The target is a YceI family protein from Flavobacteriaceae. Its binding site lies mostly on β-strands, where hydrophobic side chains are interspersed with charged and polar ones.

Target sequence: MKTQILIFVLLLVSVMQSQEKKVTRVGEVTFESKTSIEDIYAKNSQAASIFLLHEKTVAFNVLLRSFKFDKALMQEHFNEKYVHSDKYPSAKFKGVIIDDIDLKSPKKHSDVELDGIMEFHGVTKPIKVTADIVVKSDQSIVFTSVFKLKLEDYKVAVPALMKDKISPEIVVNVRANYK

The starting design is a 68-residue minibinder that meets this surface with two helices: MSKKKKEKKEDELIKELLKIMDEDVKLYAKLFNIDDDDDDEEKEIMKEIKKLNEKFKRLFKELMKLQQ

Structure prediction before any mutation:
């Protein structure tokens, strides 16, 4: 009994030392394309993400085949014709928090600037995004960000017949909960 | 600085940032998949990430100044 308690206490200390690295495998990413003719919405609930608190760095790896659409044909076209997920299976992002913020104490941080780099559709580009970061009393963290992404910047072609239905600029929402 | 020289400098900075991203992808993948508390491997990966982040911040800042 006492030996098992000591082992349990040592495991708790080990977990506390590794809290600087926070991981989720169920991050949420949505994107929306809105035009006067059609709204296209997709959701991915399997985004992998790591948050390094001392380095003030977040990284995402988002498998494109995990995006779900209401219409199966649209999902097939997304993967085969637009993002070519067989060749480019994931979107990847790294962002470094520029502001000198305290991620150790419970607090809500709004409009936090990140200097980032995005790899998508075989194109890698620097980007700036903002995020809200909530550090909760139980040390869990909620990361949310909303930003726009120009399909042309990543060489995603929209056929002329589809330009009234697919916005050239999509709105991306990110939500990750690191427990 | 002429337009052509500015564009060449931008291209060089972007190429350096791309190299950092390639290294980051490997390091974050390793760090993400560490299931146990291998403190020595994790610490070495974190040390490399720190070096890359210092370089990333400097290069990104230089790129933003050039694009002003």

All structures and outcomes described here are predictions, with no affinity measurements behind them.

The first variant carries V25E in helix 1, where the binder's Val25 rests against target Lys92. The swap is predicted to be neutral, so the starting design remains the incumbent, the best design so far. Glu25 keeps the contact and adds a salt bridge to Lys92, whose benefit may be offset by the cost of desolvating the charges.

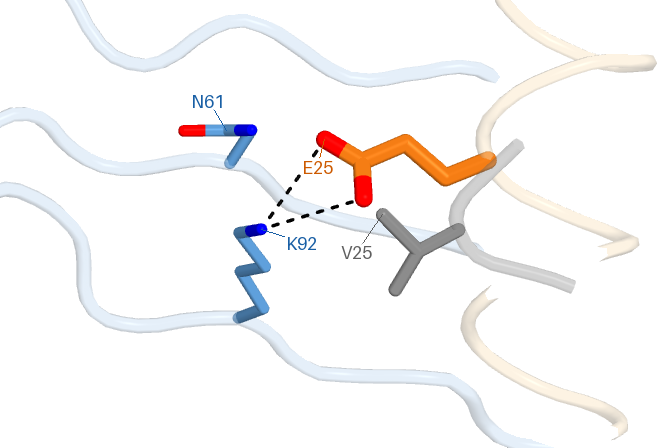
V25E near target Asn61 and Lys92, with the old side chain gray, the new one orange and target residues blue. Each close-up shows one of several predicted models, with close polar atoms joined by dashes; the discussion ignores those that don't recur across predictions.

The next variant combines D38G, at a loop position with no stable target contact, and F60H in helix 2, where the binder's Phe60 touches target Asp115, Pro126 and Lys128. It ranks level with the incumbent and is not kept. His60 gives up Pro126 and Lys128 but hydrogen-bonds to target Asp115 and the Gly116 backbone, plausibly an even trade of packing for polar contacts.

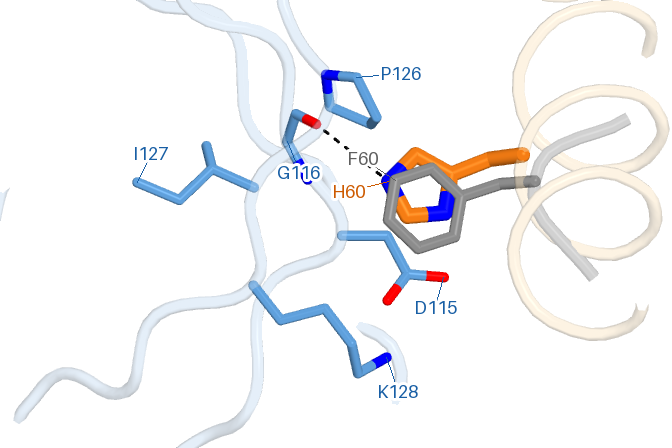
F60H near target Asp115, Gly116, Pro126 and Lys128.

D37L alters another loop residue without a lasting contact, while F56L replaces a helix 2 ring lying across target Lys94, Val96, Asp115, Gly116 and Ile117. The pair ranks far worse, and no reliable complex is obtained. Leucine may be too small for this patch, but the two swaps cannot be separated.

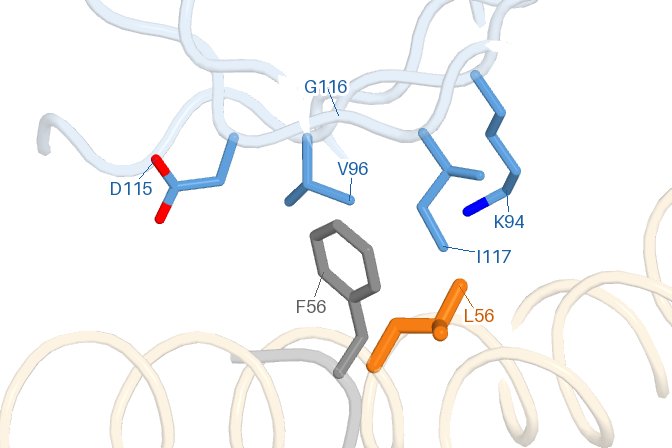
The F56L site, with target Lys94, Val96, Asp115, Gly116 and Ile117.

V25F returns to the binder valine that touches only target Lys92. This swap is predicted to improve binding greatly, and the variant becomes the incumbent. Phe25 reaches target Ala59, Phe60 and Phe93 as well as Lys92, and the binder's Leu17 and Met21 also gain contacts. The ring probably fills space over the strands that valine leaves open, burying more nonpolar surface.

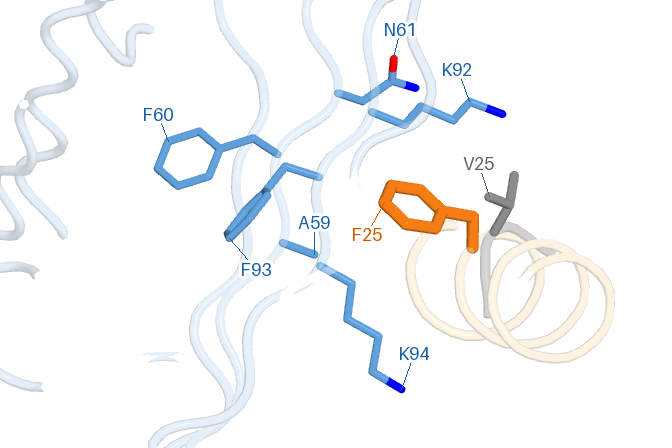
V25F among target Ala59, Phe60, Lys92 and Phe93.

F56Y adds a hydroxyl to the binder ring that covers target Lys94, Val96 and Asp115 through Ile117. The ranking hardly moves, and Phe56 stays. Tyr56 still lies against Lys94, Val96 and Ile117 and hydrogen-bonds to the Asp115 backbone, suggesting that the shared ring matters more than the added bond.

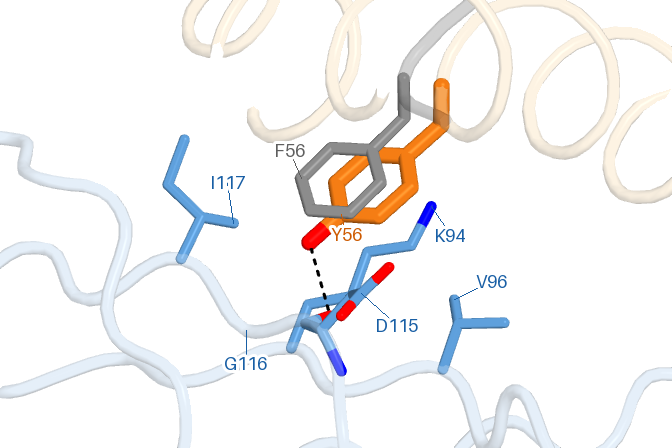
F56Y beside target Lys94, Val96, Asp115 and Ile117.

D38S removes a negative charge from the binder's loop, at a residue with no regular partner on the target. Predicted binding is essentially unchanged, and the incumbent stands. Ser38 finds no partner either, consistent with a position outside the interface.

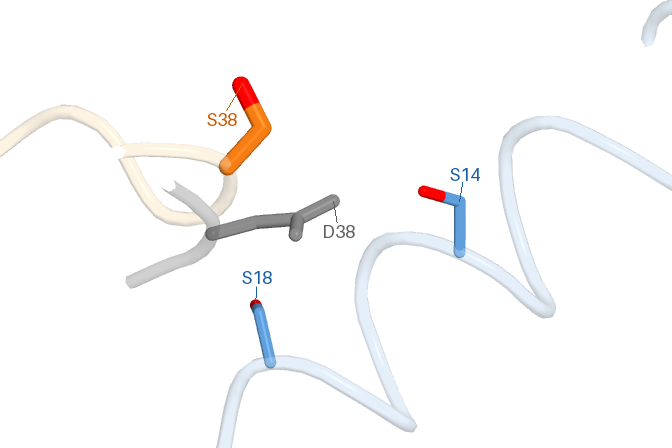
D38S, with target Ser14 and Ser18.

Y28W and F56E change one aromatic residue on each helix. The binder's Tyr28 sits on target Ile50, Leu52 and Ala59, and its Phe56 on the patch around target Val96 and Ile117. Together the swaps are predicted to be strongly deleterious, and the binder cannot be placed with confidence. Tryptophan may crowd its site, and glutamate would bring a charge onto nonpolar surface near target Asp115; either could be responsible.

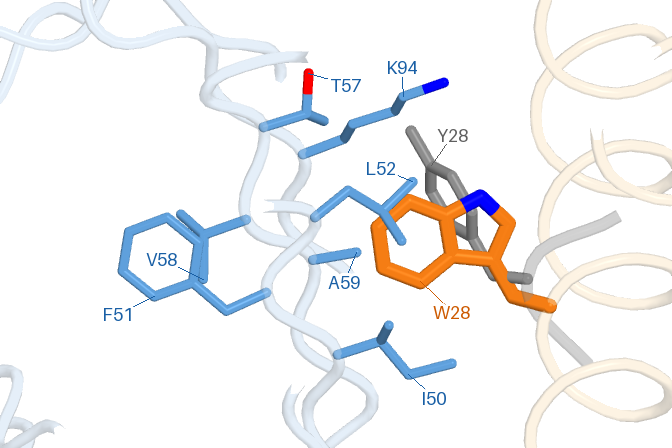
The Y28W site, with target Ile50, Leu52, Ala59 and Lys94.

D37T, at the noncontacting loop aspartate, is paired with F56L, which again removes the ring spanning target Lys94, Val96 and Ile117. This variant ranks far worse. Thr37 makes no lasting contact, Leu56 only grazes Lys94, and the binder's Met21 slips away from target Lys92 and Phe93. Loss of the ring is the likeliest cause, since both F56L variants fare badly, although both also alter Asp37.

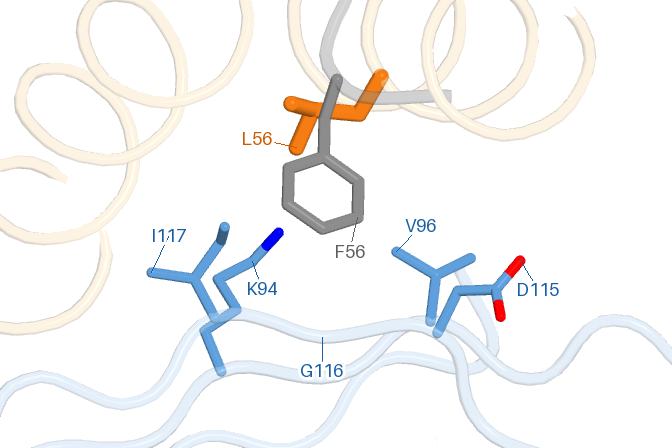
F56L opposite target Lys94, Val96 and Ile117.

F25D replaces the ring on target Ala59, Phe60, Lys92 and Phe93. It comes with L31V, at a leucine that contacts target Ile50 and Leu52 and makes a backbone hydrogen bond to target Lys21. The combination is predicted to impair binding severely. Asp25 retains only Lys92, now with a salt bridge, and Val31 touches only Lys21. Both positions lose hydrophobic packing, which the ion pair apparently cannot replace.

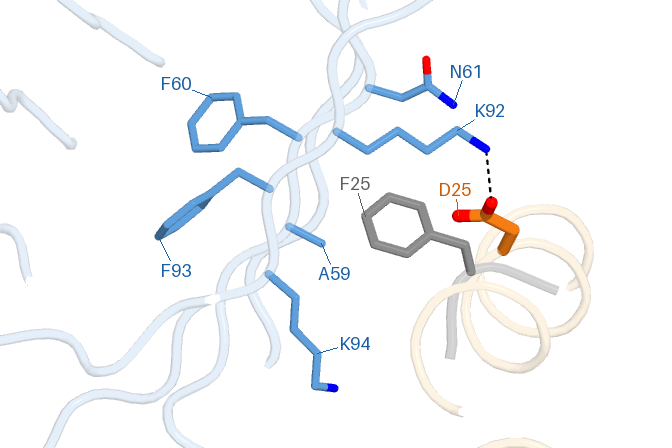
F25D near target Ala59, Phe60, Lys92 and Phe93.

L31P changes that leucine alone, with its contacts to target Lys21, Ile50 and Leu52. The result ranks far worse than the incumbent. Pro31 has no consistent contact with the target, and the binder shifts position. Proline lacks the amide hydrogen used in helical bonding, so distortion of helix 1 may compound the lost contacts.

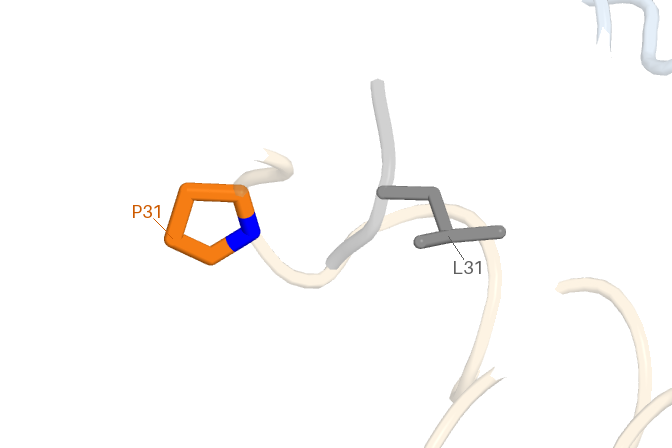
L31P, with the old binder overlaid on the new pose and no target residue near enough to draw.

D24E lengthens a binder side chain that forms a salt bridge with target Lys94, and F60E replaces the ring against target Asp115, Pro126 and Lys128. The predicted effect is strongly deleterious. Glu24 preserves the salt bridge, whereas Glu60 loses Pro126 and Lys128 and sits against Asp115, hydrogen-bonding to the target's Gly116 backbone. Histidine was tolerated with similar losses, so repulsion from Asp115 is a plausible cause, though D24E may contribute.

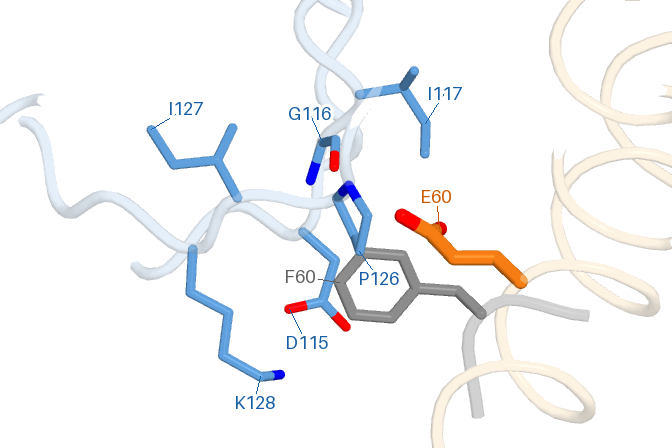
F60E beside target Asp115, Gly116, Pro126 and Lys128.

M21N puts a shorter, polar residue in place of a helix 1 methionine touching target Lys92, Phe93, Ile117, Met118 and Glu119. It is predicted to be neutral and is not carried forward. Asn21 keeps only Ile117, while the binder's Phe25 and Tyr28 pick up target Lys94. These gains may compensate, or the methionine's contacts may simply be worth little.

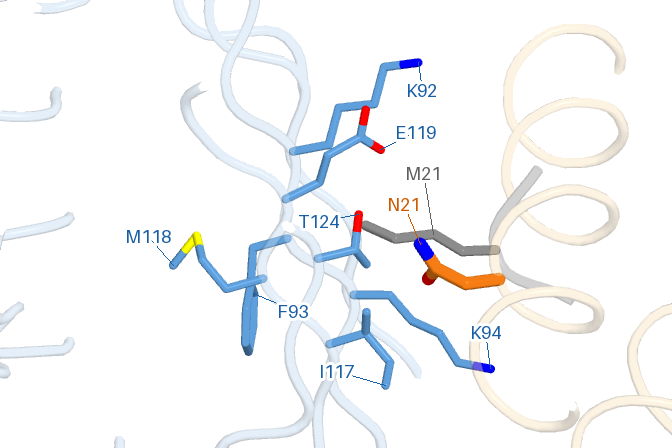
M21N with target Lys92, Phe93, Ile117 and Glu119.

F25V restores the original valine in place of the ring over target Ala59, Phe60, Lys92 and Phe93, and M46E changes a helix 2 residue touching target Glu20 and Leu52. The variant ranks far worse and yields no dependable binding geometry. The reversion presumably forfeits the earlier gain, and a carboxylate near Glu20 and Leu52 could add a penalty of its own.

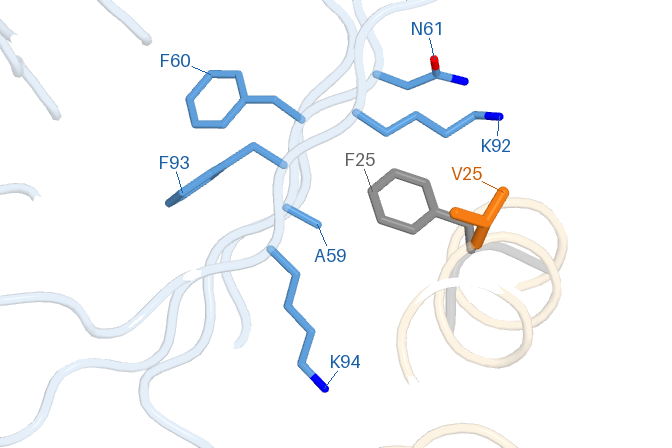
The F25V site, with target Ala59, Phe60, Lys92 and Phe93.

I14F enlarges a helix 1 residue that only brushes target Thr124. The variant ranks about the same, leaving the incumbent in place. Phe14 settles on target Thr124 and Pro126, but the binder's Leu17 loses target Ile117 and its Met21 loses target Phe93, so the changes may cancel.

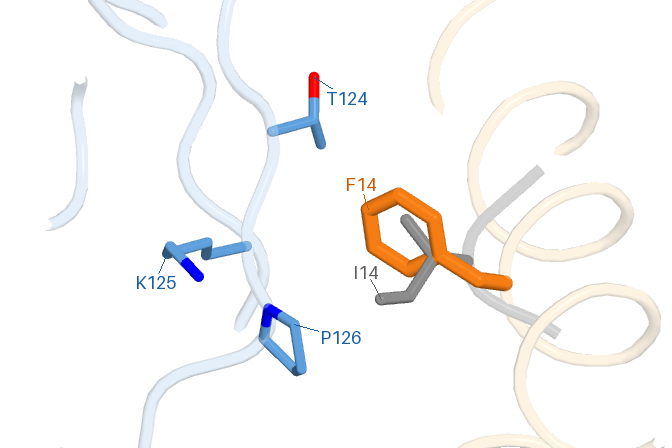
I14F near target Thr124, Lys125 and Pro126.

F32M and F60Y alter two binder phenylalanines, the first touching target Val23, Thr24, Arg25 and Ala48, the second target Asp115, Pro126 and Lys128. The pair is predicted to be beneficial and becomes the incumbent. Met32 exchanges Thr24 for target Ile50 and gains a backbone hydrogen bond to Arg25. Tyr60 keeps Asp115 and Pro126, leaves Lys128, and hydrogen-bonds to the target's Gly116 backbone. Flexible methionine may fit its patch better, and tyrosine may unite ring packing with a polar bond, but neither swap is tested alone.

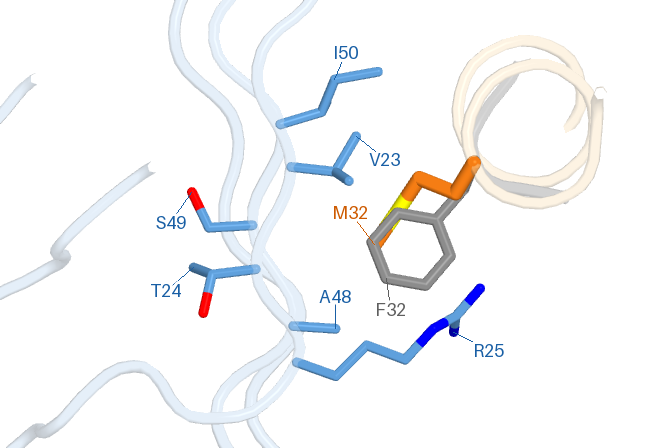
F32M among target Val23, Thr24, Arg25, Ala48 and Ile50.

The best design overall carries V25F, F32M and F60Y and ranks far better than the start, with a confidently predicted interface.

Final sequence: MSKKKKEKKEDELIKELLKIMDEDFKLYAKLMNIDDDDDDEEKEIMKEIKKLNEKFKRLYKELMKLQQ

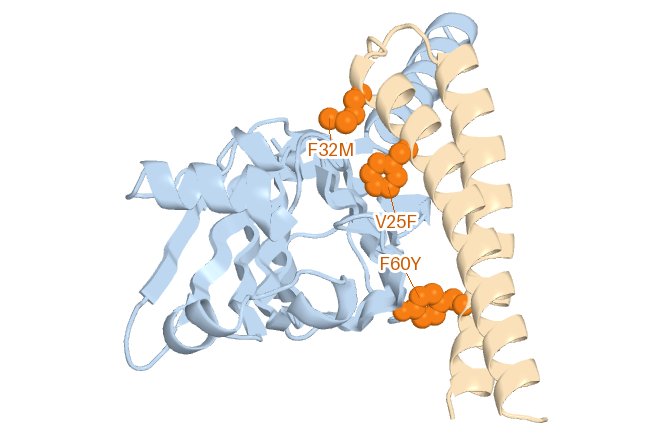
The final complex, with the target pale blue, the binder pale orange and side chains that differ from the start as orange spheres.

The predictions favor a binder that covers the target's strands with aromatic and other hydrophobic side chains from both helices. The clearest preference is for phenylalanine at binder position 25, over target Ala59, Phe60, Lys92 and Phe93. Binder position 56 appears to need a ring, either phenylalanine or tyrosine, against target Lys94, Val96 and Ile117. The binder's Met32 and Tyr60 are favored as a pair, and its Tyr28 and Leu31 are best retained near target Ile50, although the evidence for Tyr28 comes from a double swap. Polar contacts accompany this packing, from binder Asp24 to target Lys94, binder Glu42 to target Lys21, and binder Asn53 to target Glu55, Thr57 and Lys94, but their individual worth is untested.

Binder positions 14, 21 and 38 tolerate the swaps tried without predicted benefit. The predictions disfavor proline at position 31 and, on evidence largely from paired swaps, smaller aliphatic residues at 25 or 56 and acidic residues in place of the rings at 25, 56 or 60. On this surface, an added salt bridge or hydrogen bond is not by itself expected to improve binding.